# Tuning a minibinder against a Legionella Vir region protein

The target is a Vir region protein from Legionella, or possibly one domain of it.

Target sequence: MDMLINHDELGALCGLPHIQQLAYLRGIRPYMDVQTGITGIKRRISYQSISEQLYIEPHQGIKSQSFSRDQVRRAVSGLVRAGVIEVQSDGMQLILKCPLATRYFSVQNKAAINPPQKATT

Its binding site combines an N-terminal strand, neighbouring helices and an aromatic loop. A 92-residue minibinder lays its own strand alongside the target's, with helices covering the surrounding surface.

Starting binder: SDALRARLKNLESSLESFNALPFEVDGKPHIFISTSGSFPFDDASSPEEIREVLERFYRRQLKRNGIKPGSPEGRALAAEILSLADRARLSQ

The two are predicted to dock like this:
């Protein structure tokens, strides 16, 4: 799957614990609905599914690592405290908003949407 | 800036398993990331490479979200992607 990470997201992730960076980039952001900025509705996620996406292969002195659901839950809480994500679920289903991500079709005034013609060089 | 470039370096280990193409929009870093593909992008060698990945992103978002190109949502996405493509520059 494809995603565009903007400068606000990059700035907010920088300096966070590595597990929080991985949880966002591997387990949350790829499943975000680009219209709403919300993850977990169209594409279900869970602490287990995030844990599965966070596997780290051994690389230049970096050991292979896996993370439990509890480690992931704490990482998600850290992302919330950092303002990278917002919890929108009531606990039955993990639903997360990505407020820093670019949303496409986030129309403030619906009448403003007429795509320009393809640019000529 | 230099501080943002250092922050991108901090994130490189988190990005190693992705195909990633860094570029700039209005002097600010952006990264196109794909979880599918044979090899990571290194740096774009031309603005056309950046345009190609943005057009791919557009098509995949339409398909993935069930958005018809002629719909208001599809036209809005096309306008945003065209704007990005016109403003995107190679990383320095």
């Amino acid at each position: 799957m494809d995603m565009l990470i903007n400068h606000d997201e990059l700035g907010a992730l920088c300096g966070l614990p590595h597990i929080q960076q991985l949880a966002y980039l591997r387990g949350i952001r790829p499943y975000m609905d680009v219209q709403t900025g919300i993850t977990g509705i169209k594409r279900r996620i869970s602490y287990q599914s995030i844990s599965e996406q966070l596997y780290i292969e051994p690389h230049q002195g970096i050991k292979s690592q896996s993370f439990s659901r509890d480690q992931v839950r704490r990482a998600v809480s850290g992302l919330v405290r950092a303002g990278v994500i917002e919890v929108q679920s009531d606990g039955m289903q993990l639903i997360l908003k990505c407020p820093l991500a670019t949303r496409y079709f986030s129309v403030q005034n619906k009448a403003a949407i007429n795509p320009p013609q393809k640019a000529t060089t | 800036s230099d501080a943002l470039r250092a922050r991108l370096k901090n994130l490189e280990s988190s990005l190693e398993s992705f195909n990633a193409l860094p570029f700039e929009v209005d002097g600010k870093p952006h990264i196109f990331i794909s979880t599918s593909g044979s090899f990571p992008f290194d740096d774009a060698s031309s603005p056309e490479e950046i345009r190609e990945v943005l057009e791919r992103f557009y098509r995949r978002q339409l398909k993935r979200n069930g958005i018809k190109p002629g719909s208001p949502e599809g036209r809005a996405l096309a306008a945003e992607i065209l704007s990005l493509a016109d403003r995107a520059r190679l990383s320095q």

All structures and binding outcomes here are computed, not measured. Each mutant is built on the best design so far, the incumbent, and compared with it. Residues belong to the binder unless identified as the target's.

## 1. Positions 57 and 77

Would isoleucine in place of Phe57 and aspartate in place of Leu77 leave binding unaffected? No, predicted binding drops sharply.

Phe57, in the second helix, rests against target Asp2, Met3, Leu4 and Tyr104; isoleucine only grazes the first. Aspartate gains a hydrogen bond but puts a charge against target Tyr104 and Phe105. Either change could be costly, and neither is kept.

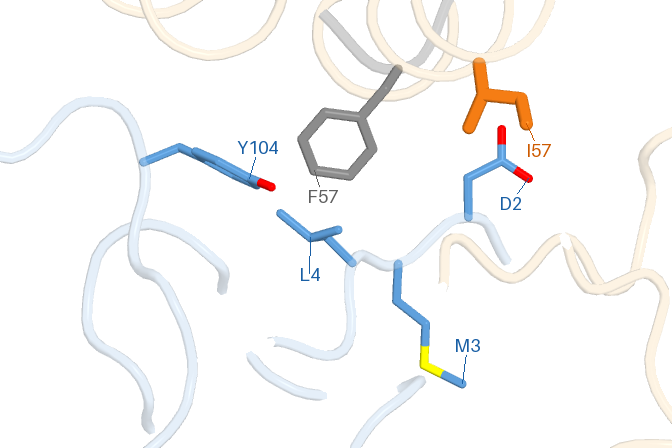
Isoleucine (orange) replaces Phe57 (gray) beside target Asp2, Met3, Leu4 and Tyr104 (blue). Only one of the repeated predictions is pictured each time, with dashes for its possible hydrogen bonds; the text goes by what most predictions agree on, which may be fewer bonds.

## 2. Positions 17 and 61

Could glycine in place of Ser17 and methionine in place of Gln61 boost binding? Yes, predicted binding improves, making this mutant the incumbent.

Glycine gives up a hydrogen bond to target Arg26. Methionine loses glutamine's bond to the target's Asp2 backbone, but retains target Val34 and reaches Tyr104 and Phe105. A flexible, nonpolar chain plausibly suits those rings, although the two changes cannot be credited separately.

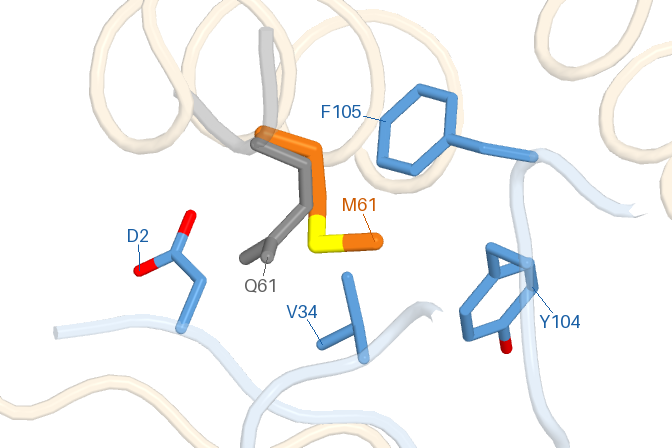
Methionine replaces Gln61 near target Asp2, Val34, Tyr104 and Phe105.

## 3. Position 28

How does arginine in place of Lys28 affect the bound state? Its modelled stability is essentially unaltered.

Both long, positive side chains lie against target His7 from the binder's second strand, apparently doing the same job. Lysine stays.

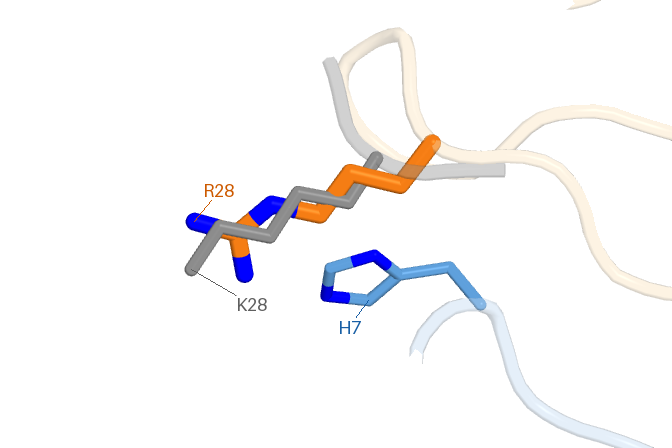
Arginine replaces Lys28 beside target His7.

## 4. Positions 57 and 80

Do tyrosine in place of Phe57 and alanine in place of Glu80 reduce affinity? Yes, predicted affinity falls steeply, and the incumbent stands.

The binder shifts, leaving Tyr57 with none of phenylalanine's steady contacts and separating Met61 from target Val34 and Tyr104. Alanine loses only a glancing contact with that tyrosine. This mutant alone cannot show which change causes the shift.

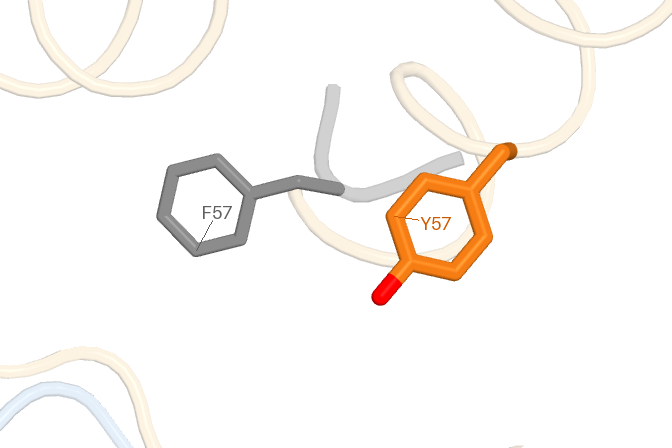
Tyrosine replaces Phe57, with the old binder overlaid on the new pose.

## 5. Position 14

Is the effect of alanine in place of Ser14 positive, negative or null? Predicted affinity is about level, so null.

This loop residue loses hydrogen bonds to target His18 and Gln21, but still touches the latter and keeps its backbone bond to target Arg26. The hydroxyl seems dispensable in this setting, though the change is not adopted.

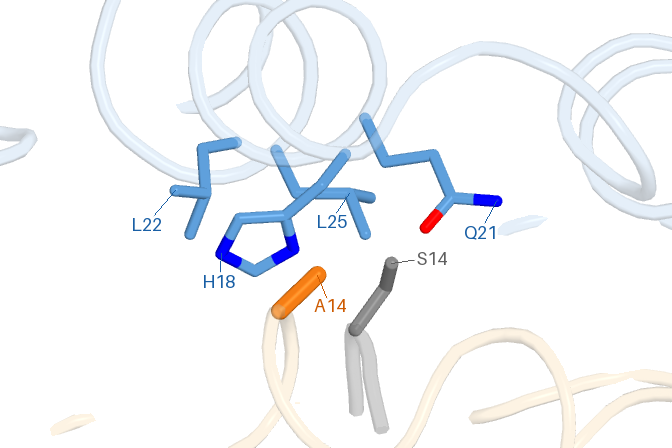
Alanine replaces Ser14 near target His18, Gln21, Leu22 and Leu25.

## 6. Positions 28 and 57

Do arginine in place of Lys28 and tyrosine in place of Phe57 raise binding? They don't; predicted binding is flat, and neither is kept.

Arginine still meets target His7. Tyrosine holds target Asp2, Met3 and Leu4, losing only Tyr104. It can therefore fit here, suggesting that mutant 4 suffers from Ala80 or from that particular pairing.

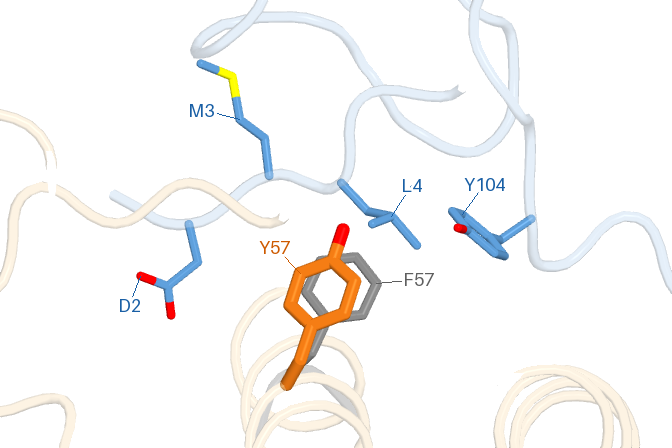
Tyrosine replaces Phe57 near target Asp2, Met3, Leu4 and Tyr104.

## 7. Positions 28 and 35

Is it true that arginine in place of Lys28 and isoleucine in place of Thr35 leave binding unaffected? Yes, the prediction hardly moves, so the incumbent remains.

Contact with target His7 persists. Isoleucine lacks threonine's side-chain hydrogen bond to target Met1, but preserves the packing and backbone pairing, which may matter more.

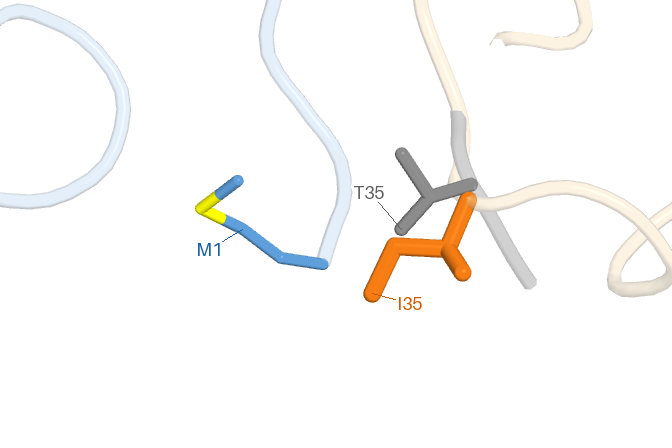
Isoleucine replaces Thr35 beside target Met1.

## 8. Position 36

Could arginine in place of Ser36 strengthen binding? No, binding is expected to stay level.

Serine only brushes target Met1 and Asp2. Despite the nearby negative charge, arginine finds no lasting partner from this loop, and is not kept.

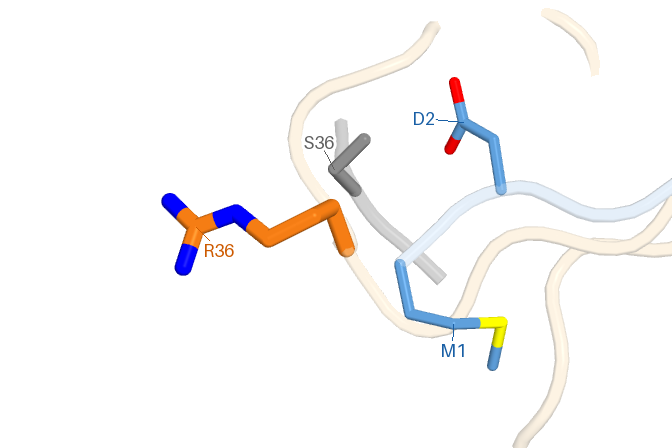
Arginine replaces Ser36 near target Met1 and Asp2.

## 9. Positions 54 and 77

What does isoleucine in place of both Leu54 and Leu77 do to the bound state? The modelled complex is destabilised, so both leucines stay.

Position 54 has no stable target contact either way. Position 77, in the third helix, keeps target Tyr104 but loses Phe105, a ring that also parts from binder Met61 and Leu62. Isoleucine's branching near the backbone may disturb this cluster, though either position could contribute.

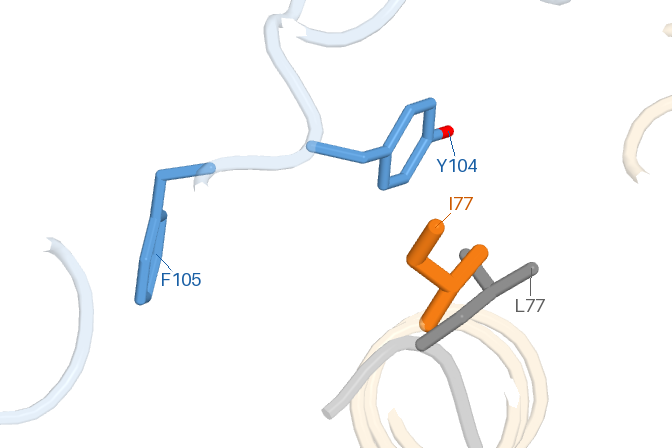
Isoleucine replaces Leu77 near target Tyr104 and Phe105.

## 10. Position 16

Does alanine in place of Glu16 reduce affinity? No, computed affinity seems steady.

Both residues bond to target Arg26 through their backbone, which probably explains why the side chain matters little. The incumbent is unchanged.

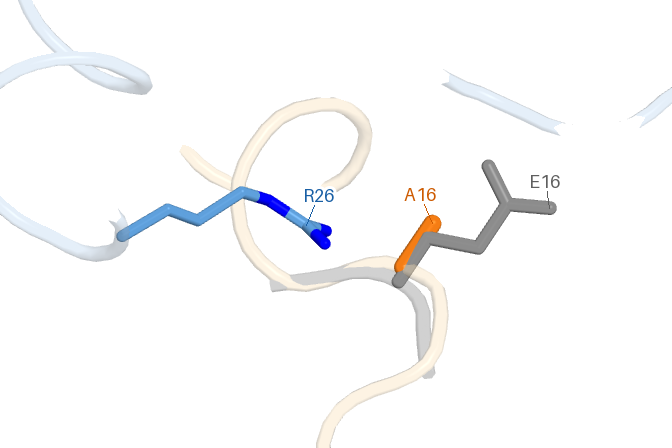
Alanine replaces Glu16 beside target Arg26.

## 11. Positions 10 and 62

Is the effect of tryptophan in place of Asn10 and tyrosine in place of Leu62 positive, negative or null? Negative for predicted affinity, so both are discarded.

Asn10 touches target Cys14 and hydrogen-bonds to the target's Gln21 and Gly15 backbone. Tryptophan instead bonds to target His18 and leans on it and Gln21. Meanwhile, Tyr62 loses leucine's contact with target Phe105. Extra bulk at either position may be responsible.

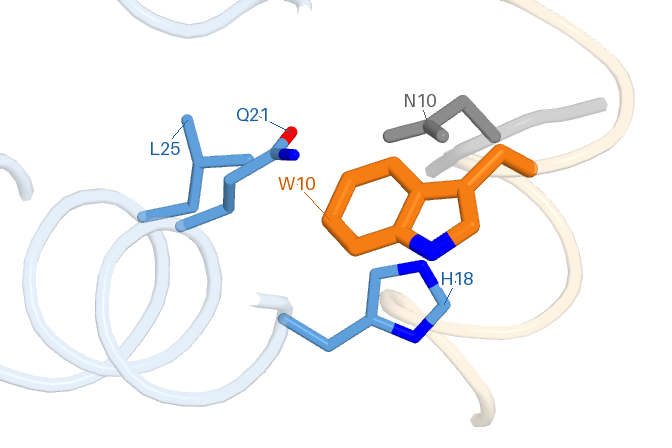
Tryptophan replaces Asn10 near target His18, Gln21 and Leu25, with the old binder overlaid.

## 12. Position 7

Does leucine in place of Arg7 raise binding? It does in the prediction, and this mutant becomes the incumbent.

From the first helix, arginine contacts target Leu10, Gly11 and Cys14. Leucine settles against target Leu10, Leu13, Cys14 and Gln21, a largely nonpolar patch that likely prefers a hydrocarbon to a charged group. Binder Ala3 also reaches target Cys14, while binder Asn10 moves onto target His18.

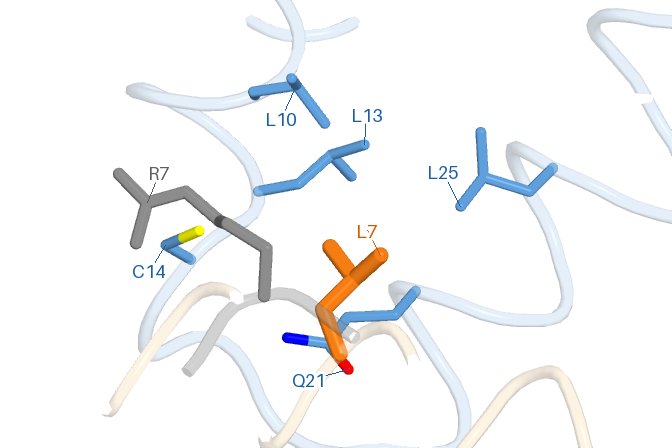
Leucine replaces Arg7 near target Leu10, Leu13, Cys14 and Gln21, with the old binder overlaid.

## 13. Position 14

With Leu7 present, would alanine in place of Ser14 leave binding unaffected? No, predicted binding drops, and serine stays.

Serine now only skims target Arg26, whereas alanine bonds to it through the backbone and touches target Gln21. Those gains don't explain the drop. However, Leu7 loses target Leu13 and Gln21, suggesting that a previously harmless change now unsettles the first helix.

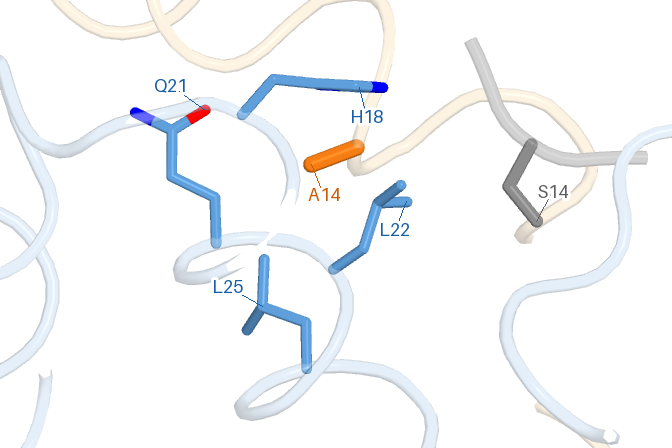
Alanine replaces Ser14 near target His18, Gln21, Leu22 and Leu25, with the old binder overlaid.

## 14. Position 57

Could valine in place of Phe57 boost binding? No, it greatly reduces predicted binding and is not kept.

Packing against target Asp2, Met3, Leu4 and Tyr104 dwindles to a faint touch on the aspartate. The binder shifts, and Leu7 loses target Leu13 and Gln21. Valine seems too short to replace the ring, which may also apply to isoleucine in mutant 1.

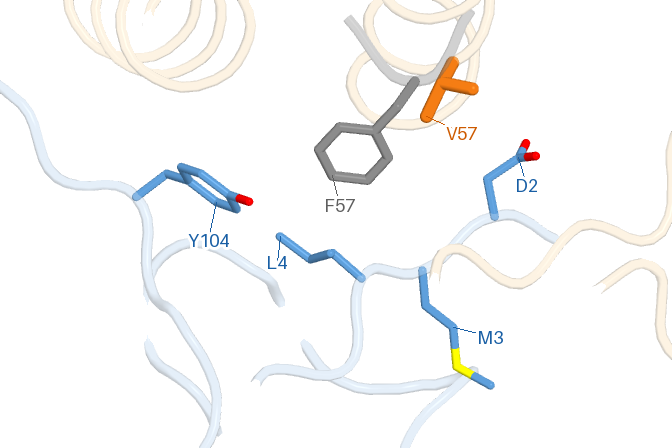
Valine replaces Phe57 near target Asp2, Met3, Leu4 and Tyr104.

## 15. Position 76

How does glutamine in place of Ala76 affect the bound state? Its predicted stability is about the same.

Neither residue engages the target consistently from this spot in the third helix, so the added amide seems to offer nothing. Alanine stays.

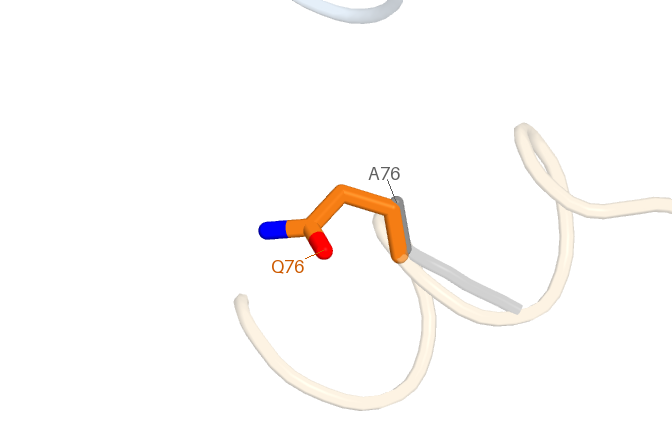
Glutamine replaces Ala76.

## 16. Positions 10 and 16

Does glutamine in place of both Asn10 and Glu16 reduce affinity? Yes, predicted affinity decreases, and the incumbent holds.

Asn10 bonds to the target's His18 backbone and Gln21; the longer glutamine turns to target Cys14 and Gly15 instead. Gln16 firms a faint contact with target Arg26 into a backbone bond, but Leu7 again loses target Leu13 and Gln21. Disturbed helix packing is a plausible cause, though neither change is isolated.

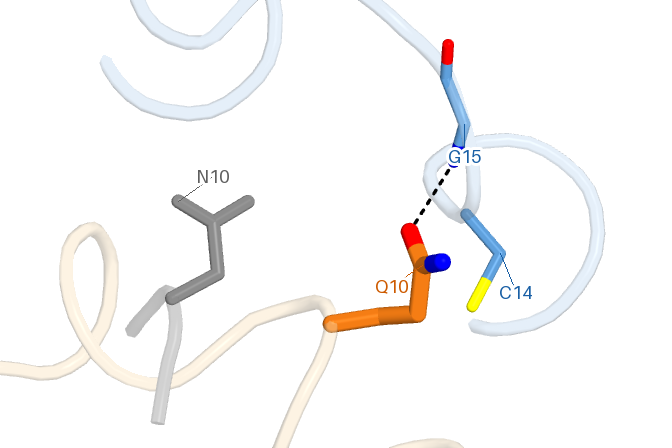
Glutamine replaces Asn10 near target Cys14 and Gly15, with the old binder overlaid.

## What this target wants

The best design is mutant 12, carrying Leu7, Gly17 and Met61. It is predicted to bind far better than the starting design, with a confidently modelled interface.

Final binder: SDALRALLKNLESSLEGFNALPFEVDGKPHIFISTSGSFPFDDASSPEEIREVLERFYRRMLKRNGIKPGSPEGRALAAEILSLADRARLSQ

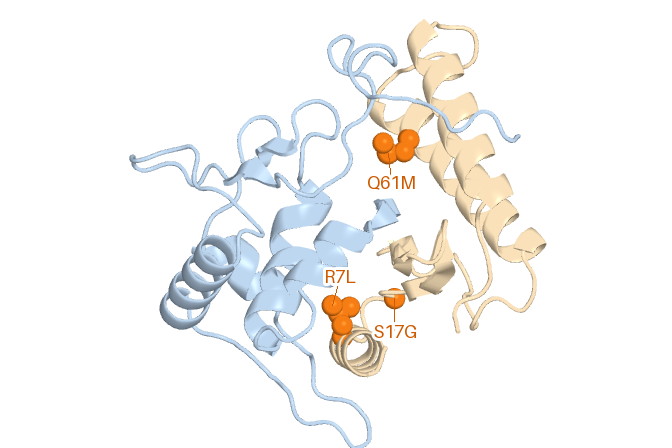
The final complex shows the target in pale blue, the binder in pale orange and the changed side chains as orange spheres.

The predictions favor a binder that pairs its backbone with target Met1, Met3, Ile5 and His7, with nonpolar packing around that strand. Binder Arg56 and Arg60 supply salt bridges to target Asp2, although their importance is untested. Position 57 appears to need an aromatic ring: phenylalanine serves, and tyrosine is tolerated in one pairing.

Around target Tyr104 and Phe105, the favored set is Met61, Leu62 and Leu77, on evidence from paired changes. Against the target's helices, the predictions favor leucine at 7, accompanied by the small polar residues Asn10 and Ser14. The changes tried at 28, 35, 36 and 76 make little difference.

The predictions argue against small branched residues at 57 and, less certainly, against aspartate or isoleucine at 77, larger residues at 10 or 62, and alanine at 80 alongside Tyr57. As position 14 shows, a change that looks neutral in one design can become costly once a neighbouring helix repacks.